Mutating a minibinder against a PEGA domain-containing protein from Massilia arenosa

Target sequence, possibly one domain of the protein: MSKGSGNAVAKSASKPVAKTGRVSLAVLPWGSVTVDGASKGVTPPLKTLNLAPGRHEIKITNPAYAPYTATVTVDEGKTVTVARNFAAPN

Starting binder, 72 residues: NNSASIYARLSSRARAILLRIDRLMREIDKIYDRVEELGDSEETERIKRSLVDIQKRLKRLAEAVVKAAEAS

The site lay mostly on target loops rich in prolines. The binder's two helices flanked target Trp30 and covered target Pro29, Pro44, Pro45 and Pro63, also reaching Lys47 and the strand residues Ser32 and Val42. The binder's N-terminal loop rested on target Ala64 and Tyr65. All structures and outcomes here were computed, and none was measured in an assay. Each step mutated the parent, meaning the best binder so far, and was compared with it.

Step 1 was Arg26→Leu + Ser72→Gln. Arg26 lay against target Pro29, while Ser72 had no lasting contact. The variant was predicted to be a worse binder than the parent and was dropped. It could not be placed reliably on the target. Losing Arg26 seemed the likelier cause, given its location, but the mutations were not separated.

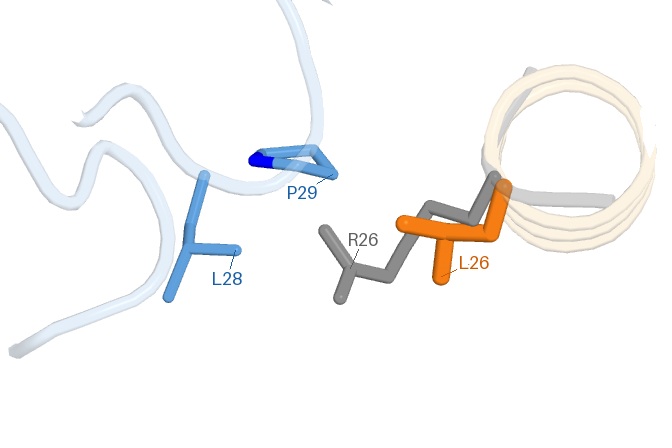
Arg26→Leu near target Leu28 and Pro29, with the variant laid onto the parent's pose, the old side chain gray, the new one orange and target residues blue. These views use one predicted model apiece and draw its polar contacts as dashes; the discussion ignores those that don't recur across predictions.

Step 2 was Lys59→Glu + Glu63→Gln. Binder Lys59 touched target Trp30, Ser32 and Val42, hydrogen-bonding to the serine, and Glu63 met target Pro63. In silico, the pair left affinity about unchanged, and the parent stayed. Glu59 retained only target Trp30, Gln63 still met target Pro63, and binder Ala62 now reached that proline too. The hydrogen bond to the serine appeared dispensable.

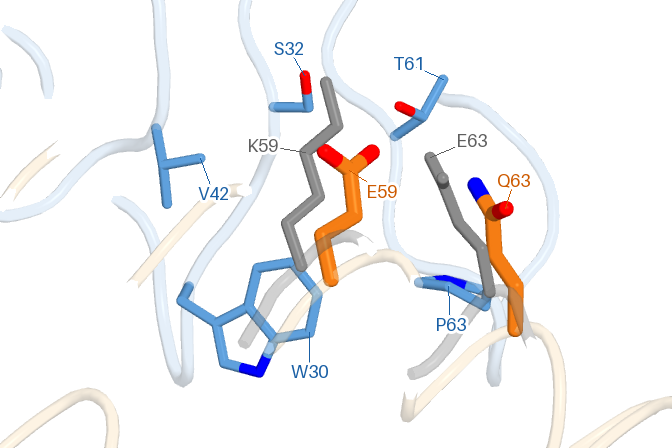
Lys59→Glu + Glu63→Gln with target Trp30, Ser32, Val42, Thr61 and Pro63.

Step 3 was Arg26→Pro + Ala62→Glu, at residues touching target Pro29 and Trp30, respectively. The variant's modelled binding underperformed the parent's, and no dependable pose emerged. Proline may have disturbed the first helix, or glutamate may have put a charge into a tight nonpolar spot.

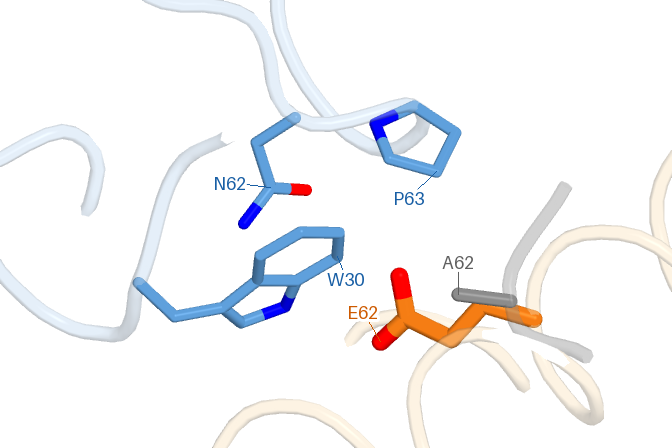
Ala62→Glu beside target Trp30, Asn62 and Pro63.

Step 4, Met25→Gln, changed a residue resting on target Trp30. The variant was predicted to lose affinity, and its placement was uncertain. Glutamine is close to methionine in size but polar, which suggested that the target's indole ring preferred a hydrophobic neighbour here.

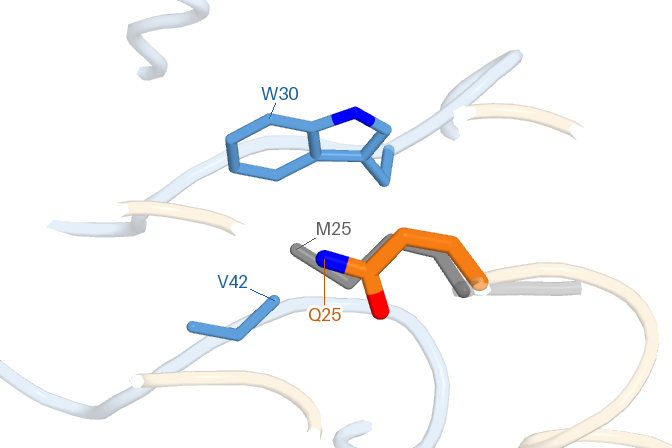
Met25→Gln with target Trp30 and Val42.

Step 5 was Tyr7→Val + Asp22→Tyr. Tyr7 covered target Ala64 and Tyr65, while Asp22 touched target Pro29 and hydrogen-bonded to Trp30. With both in place, the target was predicted to be engaged far worse than by the parent. There was no trustworthy complex to inspect. Losing either the loop's aromatic ring or the aspartate's hydrogen bond could have contributed.

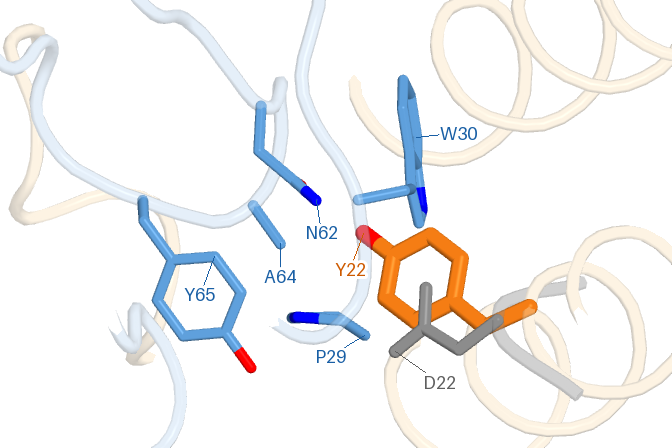
Asp22→Tyr, laid onto the parent's pose, near target Pro29, Trp30, Asn62, Ala64 and Tyr65.

Step 6 was Asp33→Asn + Ala62→Met. Asp33 formed a salt bridge with target Lys47, and Ala62 sat against target Trp30. The variant was computed to be a far worse binder than the parent, with no well-defined pose. Asparagine lacks the charge for a salt bridge and methionine needs more room than alanine, so either was a plausible cause.

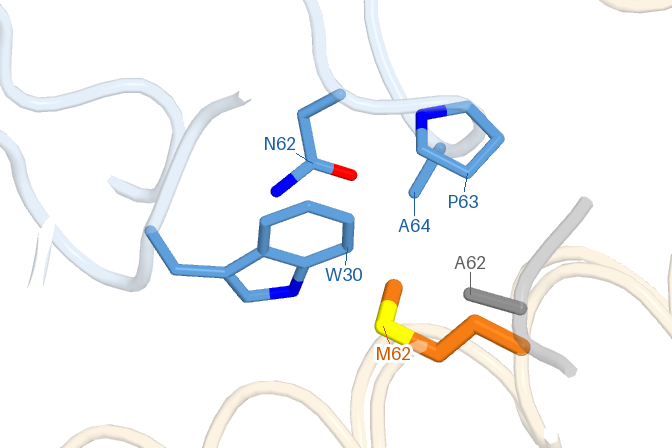
Ala62→Met among target Trp30, Asn62, Pro63 and Ala64.

Step 7 was Asp22→Tyr + Val66→Leu. Asp22 contacted target Pro29 and Trp30, and Val66 touched target Pro63. In silico, the pair lowered affinity sharply, leaving the starting design as the parent. The binding mode was again unresolved. Suspicion fell on Tyr22, shared with step 5, although Leu66 could not be cleared.

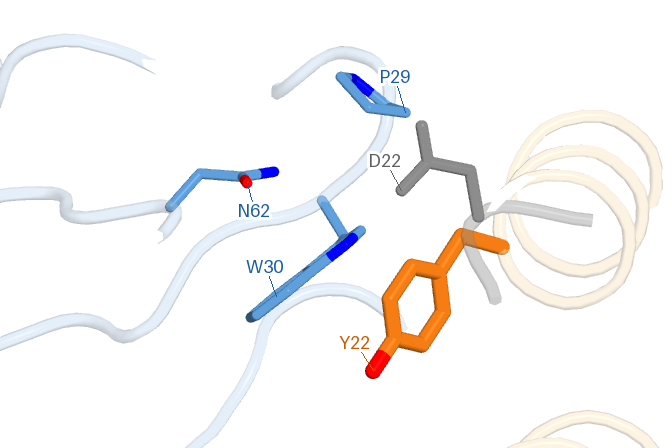
Asp22→Tyr beside target Pro29, Trp30 and Asn62.

Step 8, Tyr32→Trp, changed the ring lying on target Pro45. The variant's predicted binding far outperformed the parent's, and it became the new parent. Trp32 lay on the same proline, while binder Ala62 traded target Trp30 for Pro63. Proline rings stack well on aromatic faces, and the broader indole probably covered this one more fully.

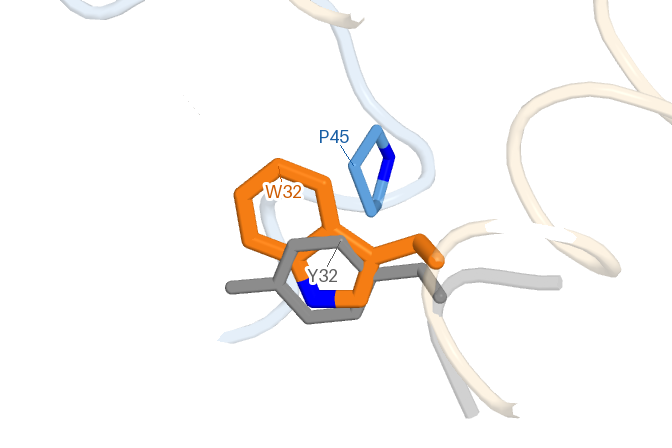
Tyr32→Trp at target Pro45.

Step 9 was Asp22→Gly. In this parent, Asp22 touched target Pro29 and Trp30 and hydrogen-bonded to the latter. The variant was predicted to lose much of its affinity. Gly22 only grazed those residues. The binder's loop also lost the Ile6 contact and the Tyr7 backbone hydrogen bond with target Ala64, and new contacts elsewhere did not compensate. This single mutation pointed to the carboxylate's bond with the indole NH as an anchor, though glycine may also have loosened the helix.

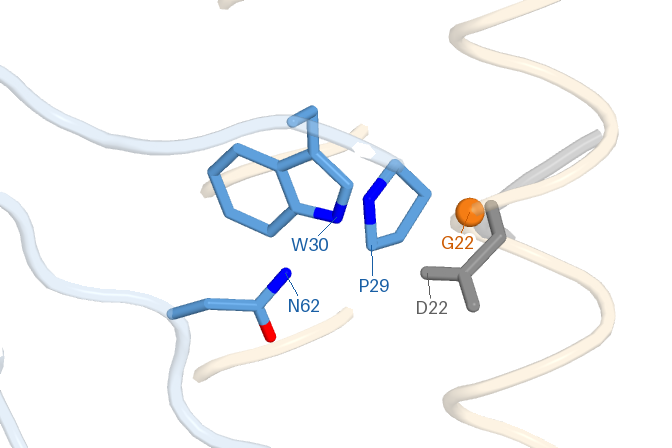
Asp22→Gly with target Pro29, Trp30 and Asn62.

Step 10 was Trp32→Tyr + Val66→Trp, at residues resting on target Pro45 and Pro63, respectively. With these in place, modelled engagement of the target was far worse than the parent's. Both new rings still met their prolines, but the binder's loop lost some of its hold on target Ala64. Undoing step 8 might have accounted for the drop, leaving the effect of Trp66 unknown.

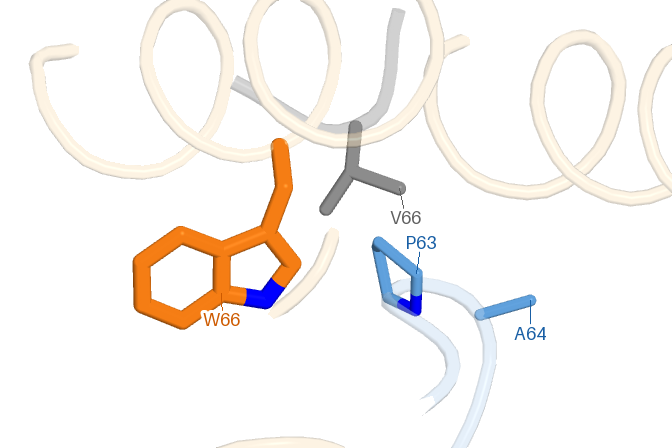
Val66→Trp near target Pro63 and Ala64.

Step 11 was Ser3→Asp + Met25→Lys. Ser3 only brushed the target, at Tyr65 and Phe86 among others, while Met25 lay on target Trp30. The variant was predicted to be a much worse binder than the parent. Asp3 formed a salt bridge with target Lys59 and touched Pro67. Lys25 still reached target Trp30, but binder Gln55 let go of target Val42 and Pro44. A cost for polarity at position 25 would fit step 4, though it was not isolated here.

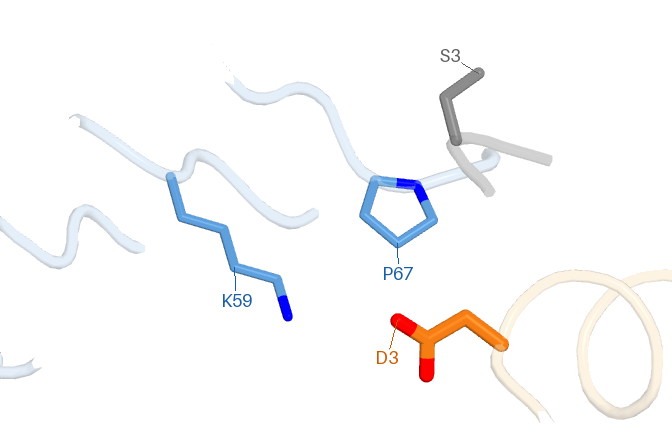
Ser3→Asp with target Lys59 and Pro67, the parent laid onto the new pose.

Step 12 was Asp22→Tyr + Lys59→Arg. Both old residues touched target Trp30, with Asp22 hydrogen-bonded to it and binder Lys59 to target Ser32. In silico, the pair greatly lowered affinity. The binder shifted: Tyr22 met target Pro29, Tyr65 and Ala87, hydrogen-bonding to Tyr65, while Arg59 lay on target Trp30 and Val42. Binder Tyr7 and Gln55 lost contacts. The new hydrogen bond apparently could not make up for the disrupted arrangement around the tryptophan.

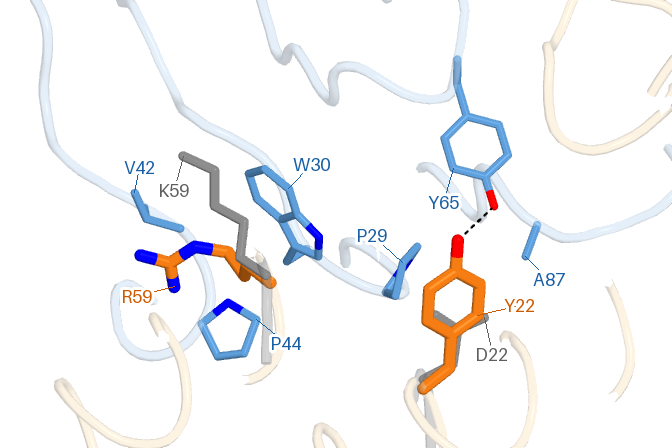
Asp22→Tyr + Lys59→Arg with target Pro29, Trp30, Val42, Pro44, Tyr65 and Ala87, the parent laid onto the new pose.

Step 13 was Ser3→Pro + Tyr7→Phe. Ser3 made only glancing contacts, whereas Tyr7 covered target Ala64 and Tyr65 and shared a backbone hydrogen bond with the alanine. The variant's predicted binding outperformed the parent's, and both mutations were carried forward. Pro3 had no lasting contact, and Phe7 kept all of the tyrosine's, so the hydroxyl seemed unnecessary. The contacts did not explain the gain, which might have come from a stiffer loop or a less polar ring.

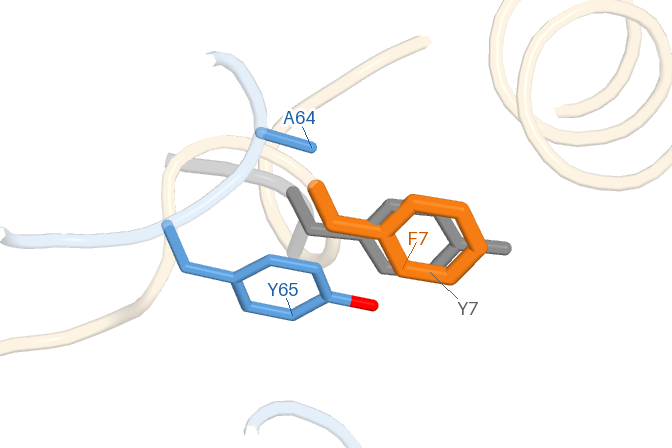
Tyr7→Phe against target Ala64 and Tyr65.

Step 14, Trp32→Ile, replaced the indole on target Pro45. The variant was predicted to lose a great deal of affinity. Ile32 made no persistent contact, the binder moved, and its Gln55 came away from target Val42 and Pro44. Hydrophobicity alone seemed insufficient, as the short branched chain lacked the indole's reach and flat face.

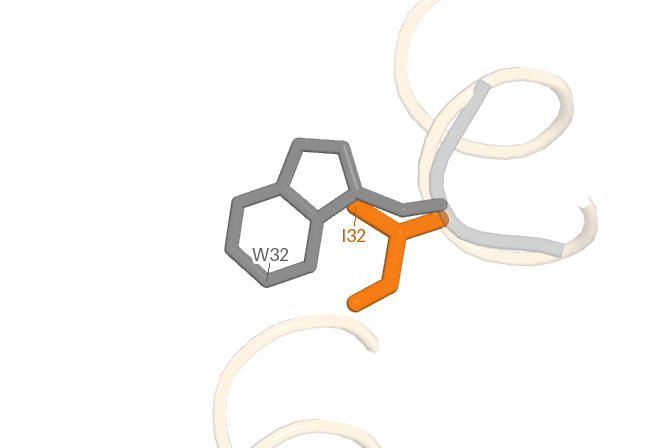
Trp32→Ile, the parent laid onto the new pose, with no target residue near enough to draw.

Step 15 was Phe7→Met + Trp32→Tyr. Phe7 lay on target Ala64 and Tyr65, and Trp32 on target Pro45. With the pair in place, the target was expected to be engaged far worse than by the parent. Both positions kept their partners, and Met7 kept the backbone hydrogen bond, while contacts elsewhere rearranged. The smaller ring at position 32 was a likely cause, so Met7 could not be judged alone.

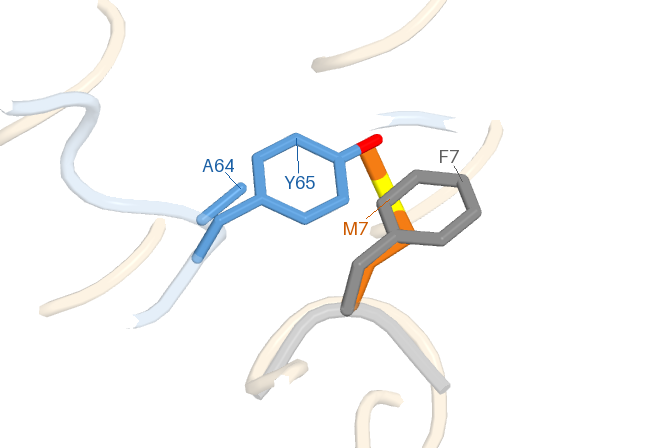
Phe7→Met against target Ala64 and Tyr65.

Step 16 was Arg26→Leu + Trp32→Tyr. Arg26 touched target Pro29 and hydrogen-bonded to its backbone, and Trp32 covered target Pro45. The variant was computed to be a far worse binder than the parent. Leu26, whose side chain cannot donate a hydrogen bond, scarcely reached target Pro29, while Tyr32 stayed on its proline. Both changes may have contributed, in keeping with steps 1 and 8.

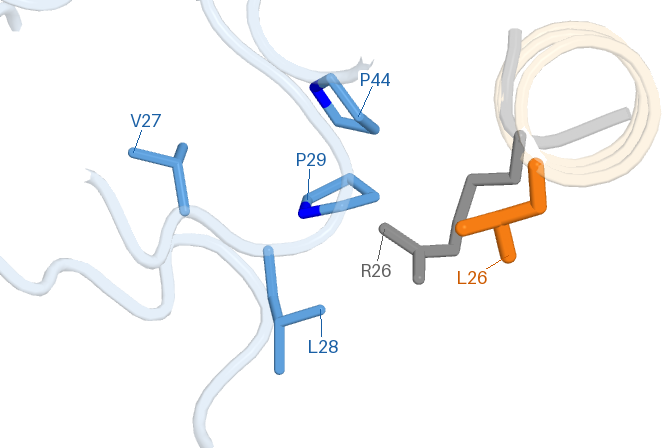
Arg26→Leu near target Val27, Leu28, Pro29 and Pro44.

Step 17, Ser12→Ala, altered a residue in the first helix that had no regular contact with the target. In silico, it left affinity about the same, and the parent was retained. Ala12 also stayed off the interface, which probably explained the indifference.

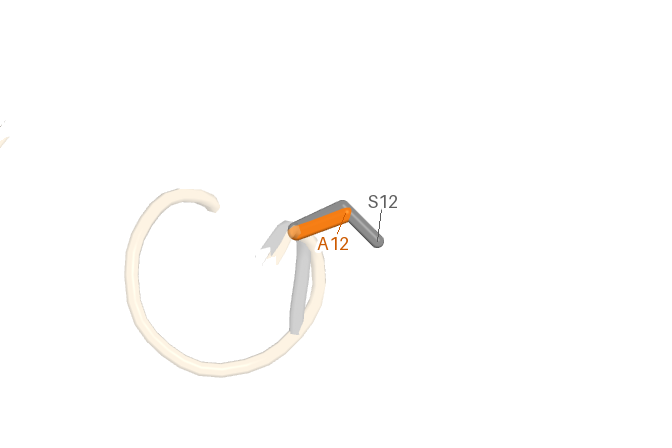
Ser12→Ala, with no target residue near enough to draw.

Step 18, Glu63→Lys, reversed the charge of a residue touching target Pro63. The variant's modelled binding paralleled the parent's, and it was not adopted. Lys63 touched the same proline. As with glutamine in step 2, the contact probably relied on the side chain's methylene groups rather than its tip.

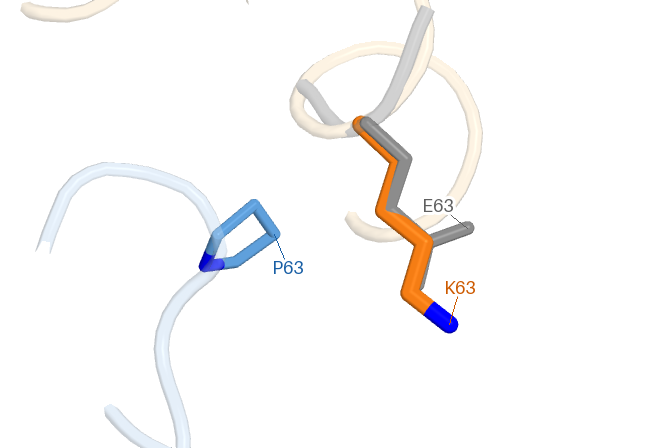
Glu63→Lys at target Pro63.

Step 19 was Gln55→Val. Gln55 touched target Val42 and hydrogen-bonded to the backbone of target Pro44. The variant was predicted to gain affinity and became the parent. Val55 gave up that bond and nestled against target Val42 and Pro45. Binder Arg26 also lost its hydrogen bond, Asp22 packed less closely with target Trp30, and binder Ala62 returned to that ring. A compact hydrophobic side chain apparently suited this nonpolar patch well enough to outweigh the losses.

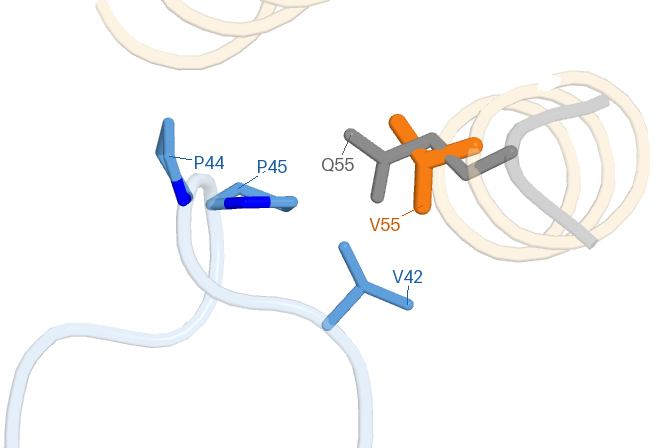
Gln55→Val with target Val42, Pro44 and Pro45.

The best design overall carried Ser3→Pro + Tyr7→Phe + Tyr32→Trp + Gln55→Val. It was predicted to bind far better than the start, with a confidently modelled interface.

Final binder: NNPASIFARLSSRARAILLRIDRLMREIDKIWDRVEELGDSEETERIKRSLVDIVKRLKRLAEAVVKAAEAS

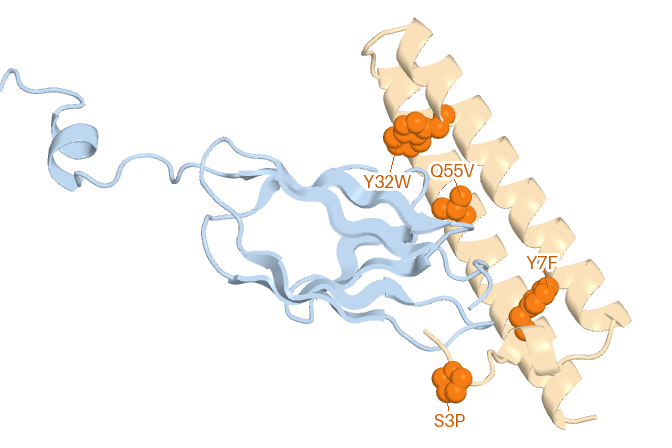
The whole final complex, with the target pale blue, the binder pale orange and the side chains that differ from the start as orange spheres.

The predictions favored nonpolar cover for target Pro45 and Val42, supplied by tryptophan at binder position 32 and valine at 55. Around target Trp30, they favored aspartate at 22 as a hydrogen-bond acceptor and hydrophobic methionine at 25. Single mutations supported each of these choices. Evidence from pairs alone favored Pro3 with Phe7 in the loop lying on target Ala64 and Tyr65, and argued for keeping binder Arg26, the small Ala62 and Asp33, which joined binder Asp29 in salt bridges to target Lys47 in the final model. Binder positions 12 and 63 tolerated the changes tried, as did 59 when glutamate came with Gln63, while the needs of position 66 remained unsettled.

The predictions disfavored a smaller side chain at 32, a polar one at 25 and glycine at 22. Less directly, they counted against tyrosine at 22 and bulk at 62.